# Substitutions in an antibody Fv against potato inhibitor I

The target is proteinase inhibitor I13 (potato inhibitor I): MSDPYPPCDGGELGCPSLRYKYSWPELVGKPGKLAKQIIEKDNHFVTVLILKPGDSITGDRCCNRVYFWVDDHGNVTSYYPPRIG

The starting Fv, with heavy (H:) and light (L:) chains each numbered sequentially: VH: EVQLVESGGGLVQPGGSLRLSCAASGFTLSDDAMHWVRQAPGKGLEWVASISVEISAKYYADSVKGRFTISADTSKNTAYLQMNSLRAEDTAVYYCARDSDSPYDPNDFAYWGQGTLVTVSS VL: DIQMTQSPSSLSASVGDRVTITCRASQSVFILTAWYQQKPGKAPKLLIYSDSNLQSGVPSRFSGSRSGTDFTLTISSLQPEDFATYYCQQHVFKVPTFGQGTKVEIK

Backbone model:
């Protein structure tokens, strides 16, 4: 299956509004492992990166990426609700 | 003390069928995704199939799609791989695997069984 | 379709050497990688997950990194027990794909 998203860049261009789901604010508070499975089922073209407390992200943007932080219990924090970027 | 124990391998003729089992202990199967990975003699690793009971999802490699079926019986804490229409190129050691305990990184295979050999030969 | 090219396919090194193994993705898309060690007759063992995180119980001489589309496994000081084949693995589109493997031989 072909990747519908553009290559990763330095954050200069926005991600295209395709007809795929791109945001999951409803997953805040859920276990991160479960959230990853749901996100990747809802949008087959994204890969989820789960971040530990204190992790930083790179300055690039990847439209095939969804990342979020989890708390010490492994639940999705409200700091960065899961979305493409 | 996570343990995974595969069984059901053996010698089978082309076109035949086998069912592999992966008995899990030390965790509840419905909480974690389970995977099958195979390795042909002298070759590298090849992912075959995955199941997540919690979200009712199954995934297959193109090489086995339509011929293999992954399933789970949560009452027995066991995953299965039903292999039909077997071909010589399906000859491999078949491992079952599970994600790490880390809440940060599903899909990396932290726990592996010992493997079960499937030989498809006339 | 993303190709992962692992290099080298084999290498020989002495105890104490620094060893670097590389996987390269064919496209600039987000990929998460992991690294596995496999000894003859044994199941693979997870070493590094999510590019650079050391799995519990793995010696600190192992490390992983990424730079663009290049993903590396480094062994800072090779030990006799590190004789093994190493595989990278990538996750994209729910399809785990392994590299071809790198056989590390101890002189």
């Amino acid at each position: 299956m072909s990747d519908p998203y553009p290559p990763c860049d330095g954050g200069e261009l926005g991600c295209p509004s395709l007809r795929y789901k791109y945001s999951w604010p409803e997953l805040v508070g859920k276990p991160g492992k479960l959230a990853k499975q749901i996100i990747e089922k809802d949008n087959h073209f994204v890969t989820v990166l789960i971040l530990k407390p204190g992790d930083s992200i790179t300055g690039d943007r990847c439209c095939n990426r969804v990342y979020f932080w989890v708390d010490d219990h492994g639940n999705v924090t409200s700091y960065y609700p899961p979305r493409i970027g | 003390e996570v343990q995974l124990v595969e069984s059901g391998g053996g010698l089978v003729q082309p076109g035949g069928s086998l069912r592999l089992s992966c008995a899990a202990s030390g965790f509840t199967l419905s909480d974690d995704a389970m995977h099958w990975v195979r390795q042909a003699p002298g070759k590298g690793l090849e992912w075959v199939a995955s199941i997540s009971v919690e979200i009712s999802a199954k995934y297959y490699a193109d090489s086995v799609k339509g011929r293999f079926t992954i399933s789970a019986d949560t009452s027995k804490n066991t995953a299965y791989l039903q292999m039909n229409s077997l071909r010589a190129e399906d000859t491999a050691v078949y491992y079952c695997a599970r994600d790490s305990d880390s809440p940060y990184d599903p899909n990396d295979f932290a726990y592996w069984g010992q493997g079960t050999l499937v030989t498809v030969s006339s | 379709d993303i190709q992962m090219t692992q290099s080298p396919s084999s290498l020989s090194a002495s105890v104490g050497d620094r060893v670097t193994i590389t996987c390269r993705a064919s496209q600039s898309v987000f990929i998460l990688t992991a690294w596995y060690q496999q000894k003859p007759g044994k199941a693979p063992k997870l070493l590094i997950y999510s590019d650079s995180n050391l799995q519990s119980g793995v010696p600190s001489r192992f490390s992983g990194s990424r730079s663009g589309t290049d993903f590396t496994l480094t062994i800072s000081s090779l030990q006799p027990e590190d004789f093994a084949t190493y595989y990278c693995q990538q996750h994209v589109f729910k399809v785990p794909t392994f590299g071809q493997g790198t056989k590390v031989e101890i002189k």

None of these binders has been made or tested, so every structure and binding effect here is a prediction.

## Step 1: N to D at position H:107

How well does the Fv bind after N to D at position H:107? Probably better than before, by prediction.

In CDR-H3, H:N107 only grazes K36 and E40 on the target's helix. Aspartate, similar in size but negative, settles against K36 and forms a salt bridge. That pairing seems to outweigh both the nearby like charge of E40 and the loss of a backbone hydrogen bond between H:S100 and target K33. This variant becomes the parent.

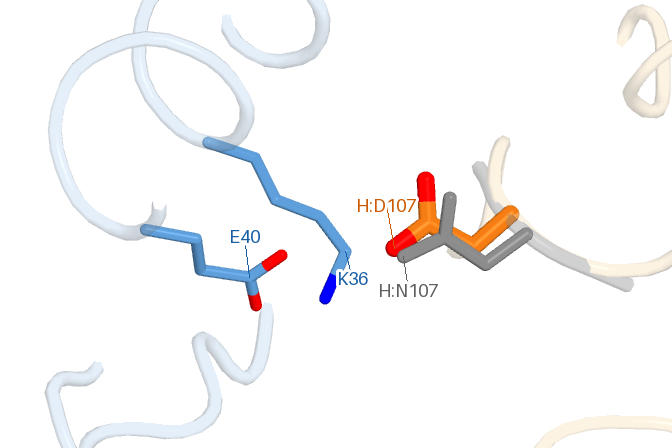
N to D at position H:107, with the old side chain in gray, the new one in orange, and target K36 and E40 in blue. Throughout, dashed lines are the polar contacts of just the one model drawn; the discussion ignores those that don't recur across predictions.

## Step 2: I to D at position H:55 and F to N at position L:93

What follows for binding from I to D at position H:55 plus F to N at position L:93? Predicted binding is greatly reduced, and the parent stays.

H:I55, in CDR-H2, rests on target Q37 and K41 and makes a backbone hydrogen bond to K41. L:F93, in CDR-L3, lies against target M1, S2, D3 and F45. The variant cannot be placed reliably on the target. Trading two hydrophobic side chains for small polar ones plausibly strips away packing, though their effects cannot be separated.

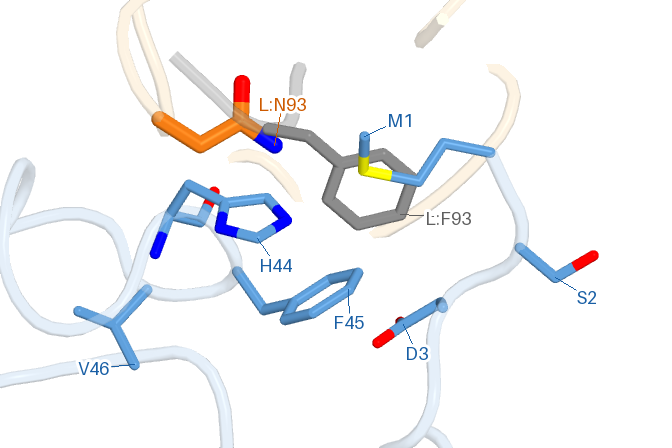
F to N at position L:93, overlaid on the parent's pose near target M1, S2, D3 and F45.

## Step 3: D to E at position H:99

What does D to E at position H:99 do to affinity? It lowers the predicted affinity, so it is dropped.

Either acid at this CDR-H3 position only brushes target K33. Elsewhere, H:I55 gains contact with target I38, but H:P106 loses its hold on target K33, K36 and I50. The extra methylene may nudge the loop out of position.

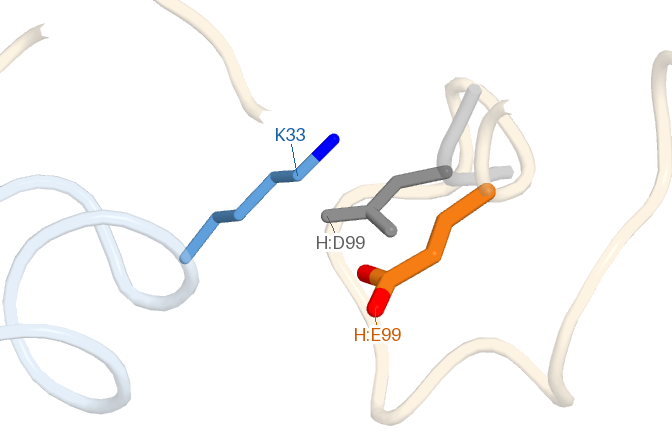
D to E at position H:99, beside target K33.

## Step 4: Y to S at position H:59 and S to N at position H:100

After Y to S at position H:59 and S to N at position H:100, does binding go down? Yes, it is predicted to fall sharply, and neither substitution is kept.

H:Y59 in CDR-H2 only skims target K41, as H:S100 in CDR-H3 does K33, yet the variant has no trustworthy pose. Such faint contacts do not explain so large a loss.

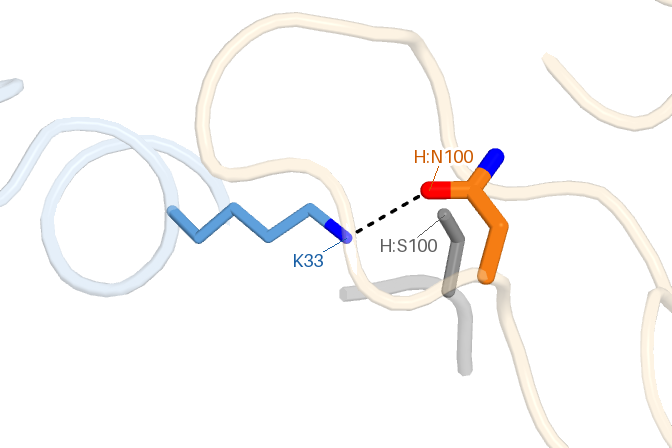
S to N at position H:100, beside target K33.

## Step 5: D to Y at position H:108

How well does the Fv bind with D to Y at position H:108? It is expected to bind about as well as before, and the parent is unchanged.

Neither side chain at this CDR-H3 position keeps steady contact with the target, which may be why so different a residue is tolerated. Elsewhere, H:Y104 picks up target L51 while L:L32 lets go of target T47.

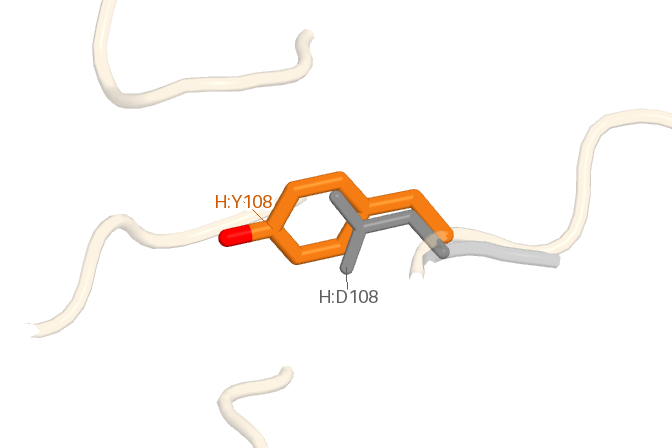
D to Y at position H:108, with no target residue close enough to draw.

## Step 6: F to V at position L:93

What is the binding consequence of F to V at position L:93? Modelled binding is reduced, so phenylalanine stays.

The ring reaches target M1, S2, D3 and F45, whereas valine meets only target H44. H:P106 also slips off target I50. Hydrophobic character alone seems insufficient here, perhaps because a short, branched side chain cannot span the same surface.

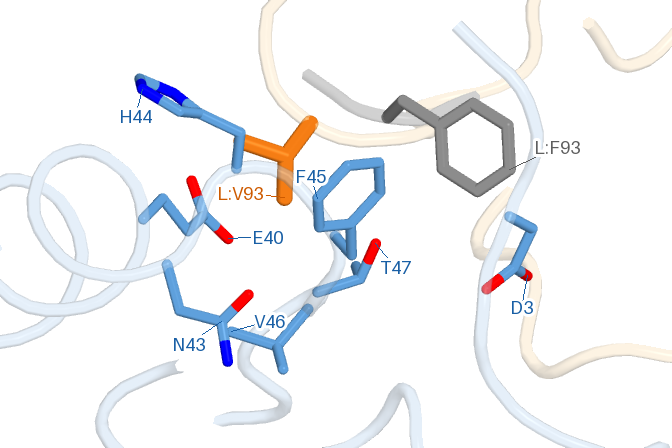
F to V at position L:93, near target D3, H44 and F45.

## Step 7: D to Y at position H:32 and F to R at position L:93

What do D to Y at position H:32 and F to R at position L:93 do to affinity? They leave the predicted affinity about where it is, and neither is carried forward.

In CDR-H1, H:D32 forms a salt bridge with target K33, which tyrosine hardly reaches. L:R93 gives up target M1 and S2 but lies along D3, H44 and F45, forming its own salt bridge with D3. Packing is also lost between H:P106 and target I50, H:D107 and K36, and L:L32 and T47. The gains and losses may roughly cancel.

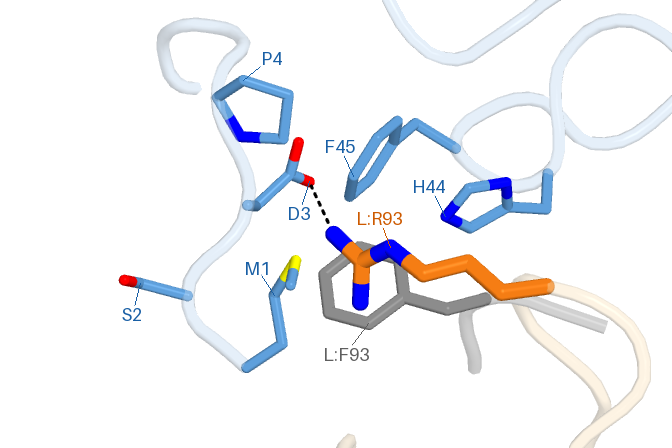
F to R at position L:93, near target D3, H44 and F45.

## Step 8: F to R at position L:93

With only F to R at position L:93, does binding go down? No, predicted binding stays roughly level, and the parent is retained.

This time arginine makes no salt bridge. It leaves the target's N-terminus, rests on H44 and F45, and makes a backbone hydrogen bond to T47. Its long side chain may supply the reach that valine lacks. H:P106 again loses target I50, so that loss alone is unlikely to explain the valine result.

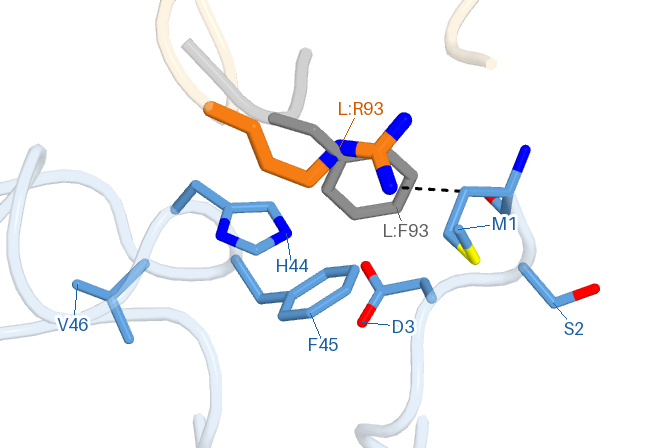
F to R at position L:93, near target H44, F45 and V46.

## Step 9: I to Q at position H:55

How well does the Fv bind after I to Q at position H:55? Probably far less well, the prediction says, so isoleucine stays.

The parent's fit against target Q37 and K41 gives way to a complex with no dependable pose. Both target residues have polar tips on hydrocarbon stems, and isoleucine probably covers those stems better than flexible, polar glutamine can.

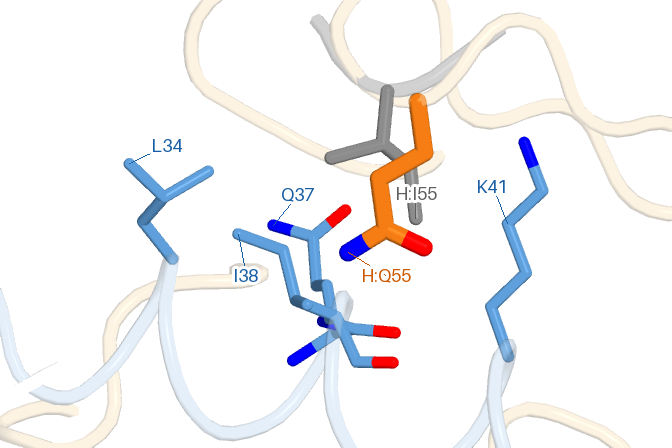
I to Q at position H:55, overlaid on the parent's pose near target L34, Q37, I38 and K41.

## Step 10: I to V at position H:55 and F to Y at position L:30

What happens to binding with I to V at position H:55 and F to Y at position L:30? Computed binding is reduced, and the pair is set aside.

Valine preserves isoleucine's contacts and adds target I38. In CDR-L1, L:F30 covers target T47, L49, C62 and R65, with a backbone hydrogen bond to N64. Tyrosine keeps all of these except T47 and L49. Meanwhile L:L32 loses target T47 and H:P106 loses I50, although H:Y104 gains L51. A looser fit along this target strand may be the cost, but it cannot be pinned on either substitution.

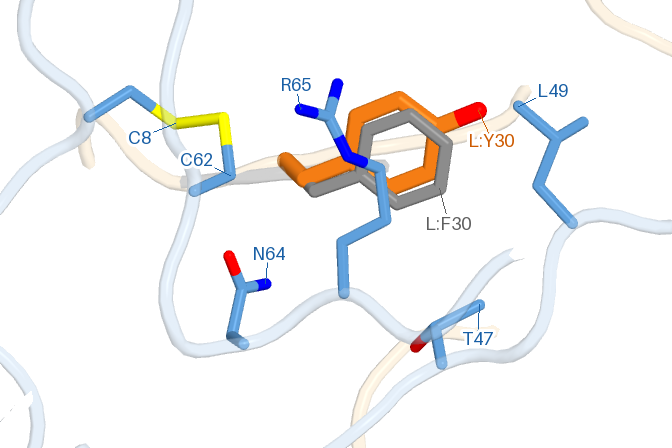
F to Y at position L:30, near target T47, L49, C62, N64 and R65.

## Step 11: P to A at position H:103 and D to F at position H:107

What do P to A at position H:103 and D to F at position H:107 do to affinity? They cut the predicted affinity severely, and both are discarded.

In the parent's CDR-H3, H:P103 scarcely meets target I50, while H:D107 pairs with target K36. The variant finds no convincing placement. Removing proline could loosen the loop, and phenylalanine puts bulk where a salt bridge sits, so either could contribute.

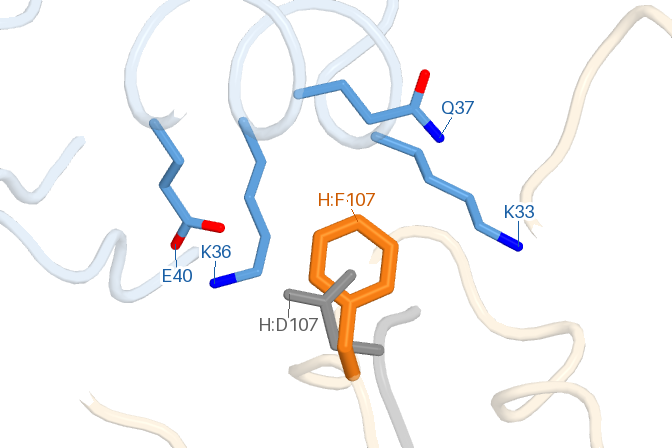
D to F at position H:107, near target K33, K36, Q37 and E40.

## Step 12: S to K at position H:52

Does binding go down after S to K at position H:52? Yes, modelled binding drops steeply, so serine stays.

H:S52, in CDR-H2, makes a hydrogen bond to target Q37. With lysine, the pose is too uncertain to read. A long, positive side chain may not fit in serine's space, especially opposite a helix already rich in lysines.

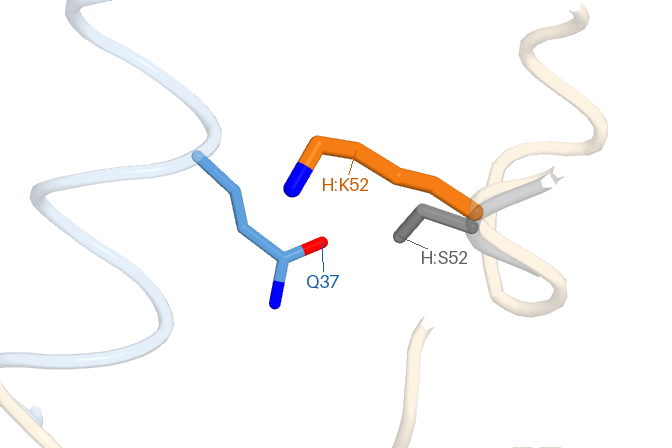
S to K at position H:52, overlaid on the parent's pose beside target Q37.

## Step 13: I to E at position H:55

How well does the Fv bind with I to E at position H:55? It is predicted to bind far less well, and the parent stands.

Glutamate could in principle pair with target K41, but no reliable complex emerges to replace isoleucine's packing on Q37 and K41. Together with the glutamine result, this suggests that the site needs a nonpolar surface more than a complementary charge.

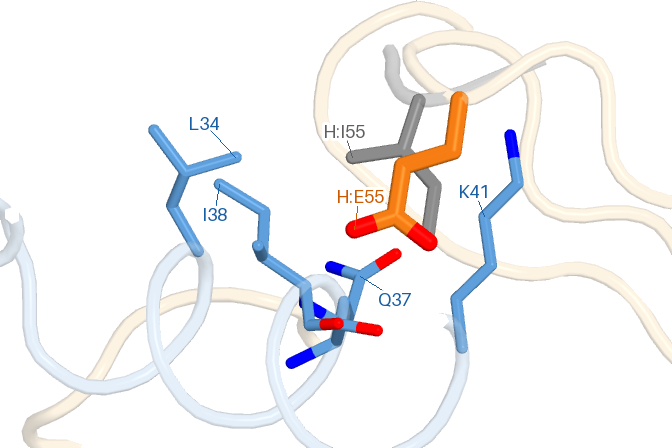
I to E at position H:55, overlaid on the parent's pose near target L34, Q37, I38 and K41.

## Step 14: D to W at position H:99

What is the effect on binding of D to W at position H:99? Expected binding is greatly reduced, and the substitution is dropped.

Aspartate makes only glancing contact with target K33, and the tryptophan variant cannot be positioned with confidence. Both larger residues tried here fare worse, so the limit may be room within CDR-H3.

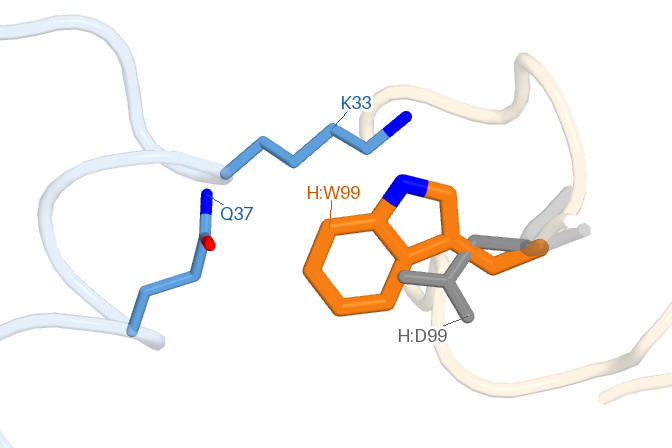
D to W at position H:99, near target K33 and Q37.

## Step 15: E to V at position H:54 and F to Y at position L:30

What do E to V at position H:54 and F to Y at position L:30 do to affinity? They raise the predicted affinity, and this variant becomes the parent.

In CDR-H2, valine rests on target L34 as glutamate does, and is plausibly a better partner for a leucine. L:Y30 keeps phenylalanine's contacts with target T47, L49, C62 and R65, and hydrogen bonds to N64 in place of the earlier backbone bond. Elsewhere, H:I55 gains target I38, L:V92 gains T47 and L:F93 trades D3 for V46, while H:D107 stops packing against K36.

The same tyrosine is part of the poorer variant in step 10, so its context may matter. Neither substitution is tried alone, and the credit goes to the pair.

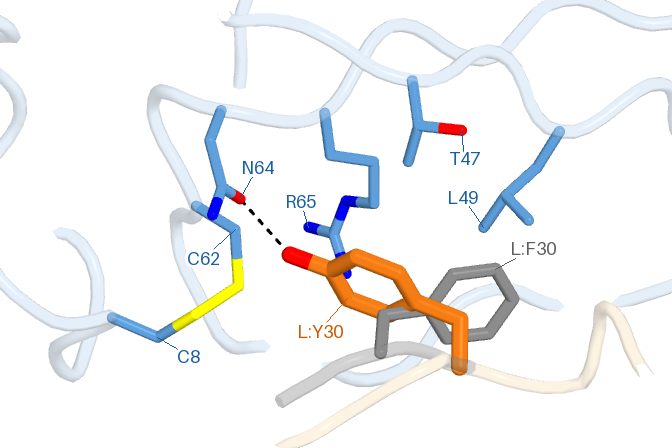
F to Y at position L:30, with the earlier binder overlaid on the new pose near target T47, L49, C62, N64 and R65.

## The resulting design

The best design combines N to D at position H:107, E to V at position H:54 and F to Y at position L:30. It is predicted to bind far better than the starting Fv, with moderate confidence in the modelled interface.

Its sequence is: VH: EVQLVESGGGLVQPGGSLRLSCAASGFTLSDDAMHWVRQAPGKGLEWVASISVVISAKYYADSVKGRFTISADTSKNTAYLQMNSLRAEDTAVYYCARDSDSPYDPDDFAYWGQGTLVTVSS VL: DIQMTQSPSSLSASVGDRVTITCRASQSVYILTAWYQQKPGKAPKLLIYSDSNLQSGVPSRFSGSRSGTDFTLTISSLQPEDFATYYCQQHVFKVPTFGQGTKVEIK

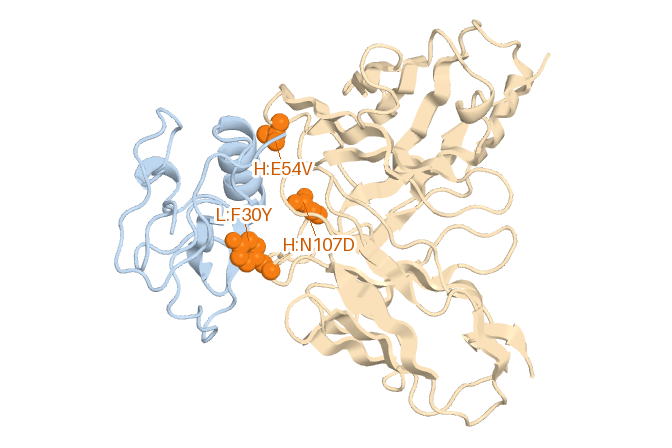
The whole final complex, with the target in pale blue, the binder in pale orange and the substituted side chains as orange spheres.

## What this target wants from a binder

Along the target's helix, the predictions favor nonpolar side chains at H:54 and H:55, covering L34, Q37, I38 and K41, and a small hydrogen-bonding residue at H:52. Complementary charges surround them: H:D32 and H:D99 pair with target K33 in the final model, and L:K94 pairs with E40. Aspartate is also favored over asparagine at H:107, although its salt bridge to K36 is not evident in the final model.

On the target's strand and neighboring loops, the predictions favor broad packing. L:Y30 and L:L32 cover T47 and L49, H:Y104 covers L51 through P53 and V70, and H:P106 links I50 to the helix. Position L:93 appears to need enough reach to meet F45, which phenylalanine and arginine both provide.

The predictions argue against polar or acidic residues at H:55, lysine at H:52, larger residues at H:99 and short ones at L:93. They also call for care with CDR-H3 residues that hardly contact the target, since even one extra methylene there can cost packing elsewhere.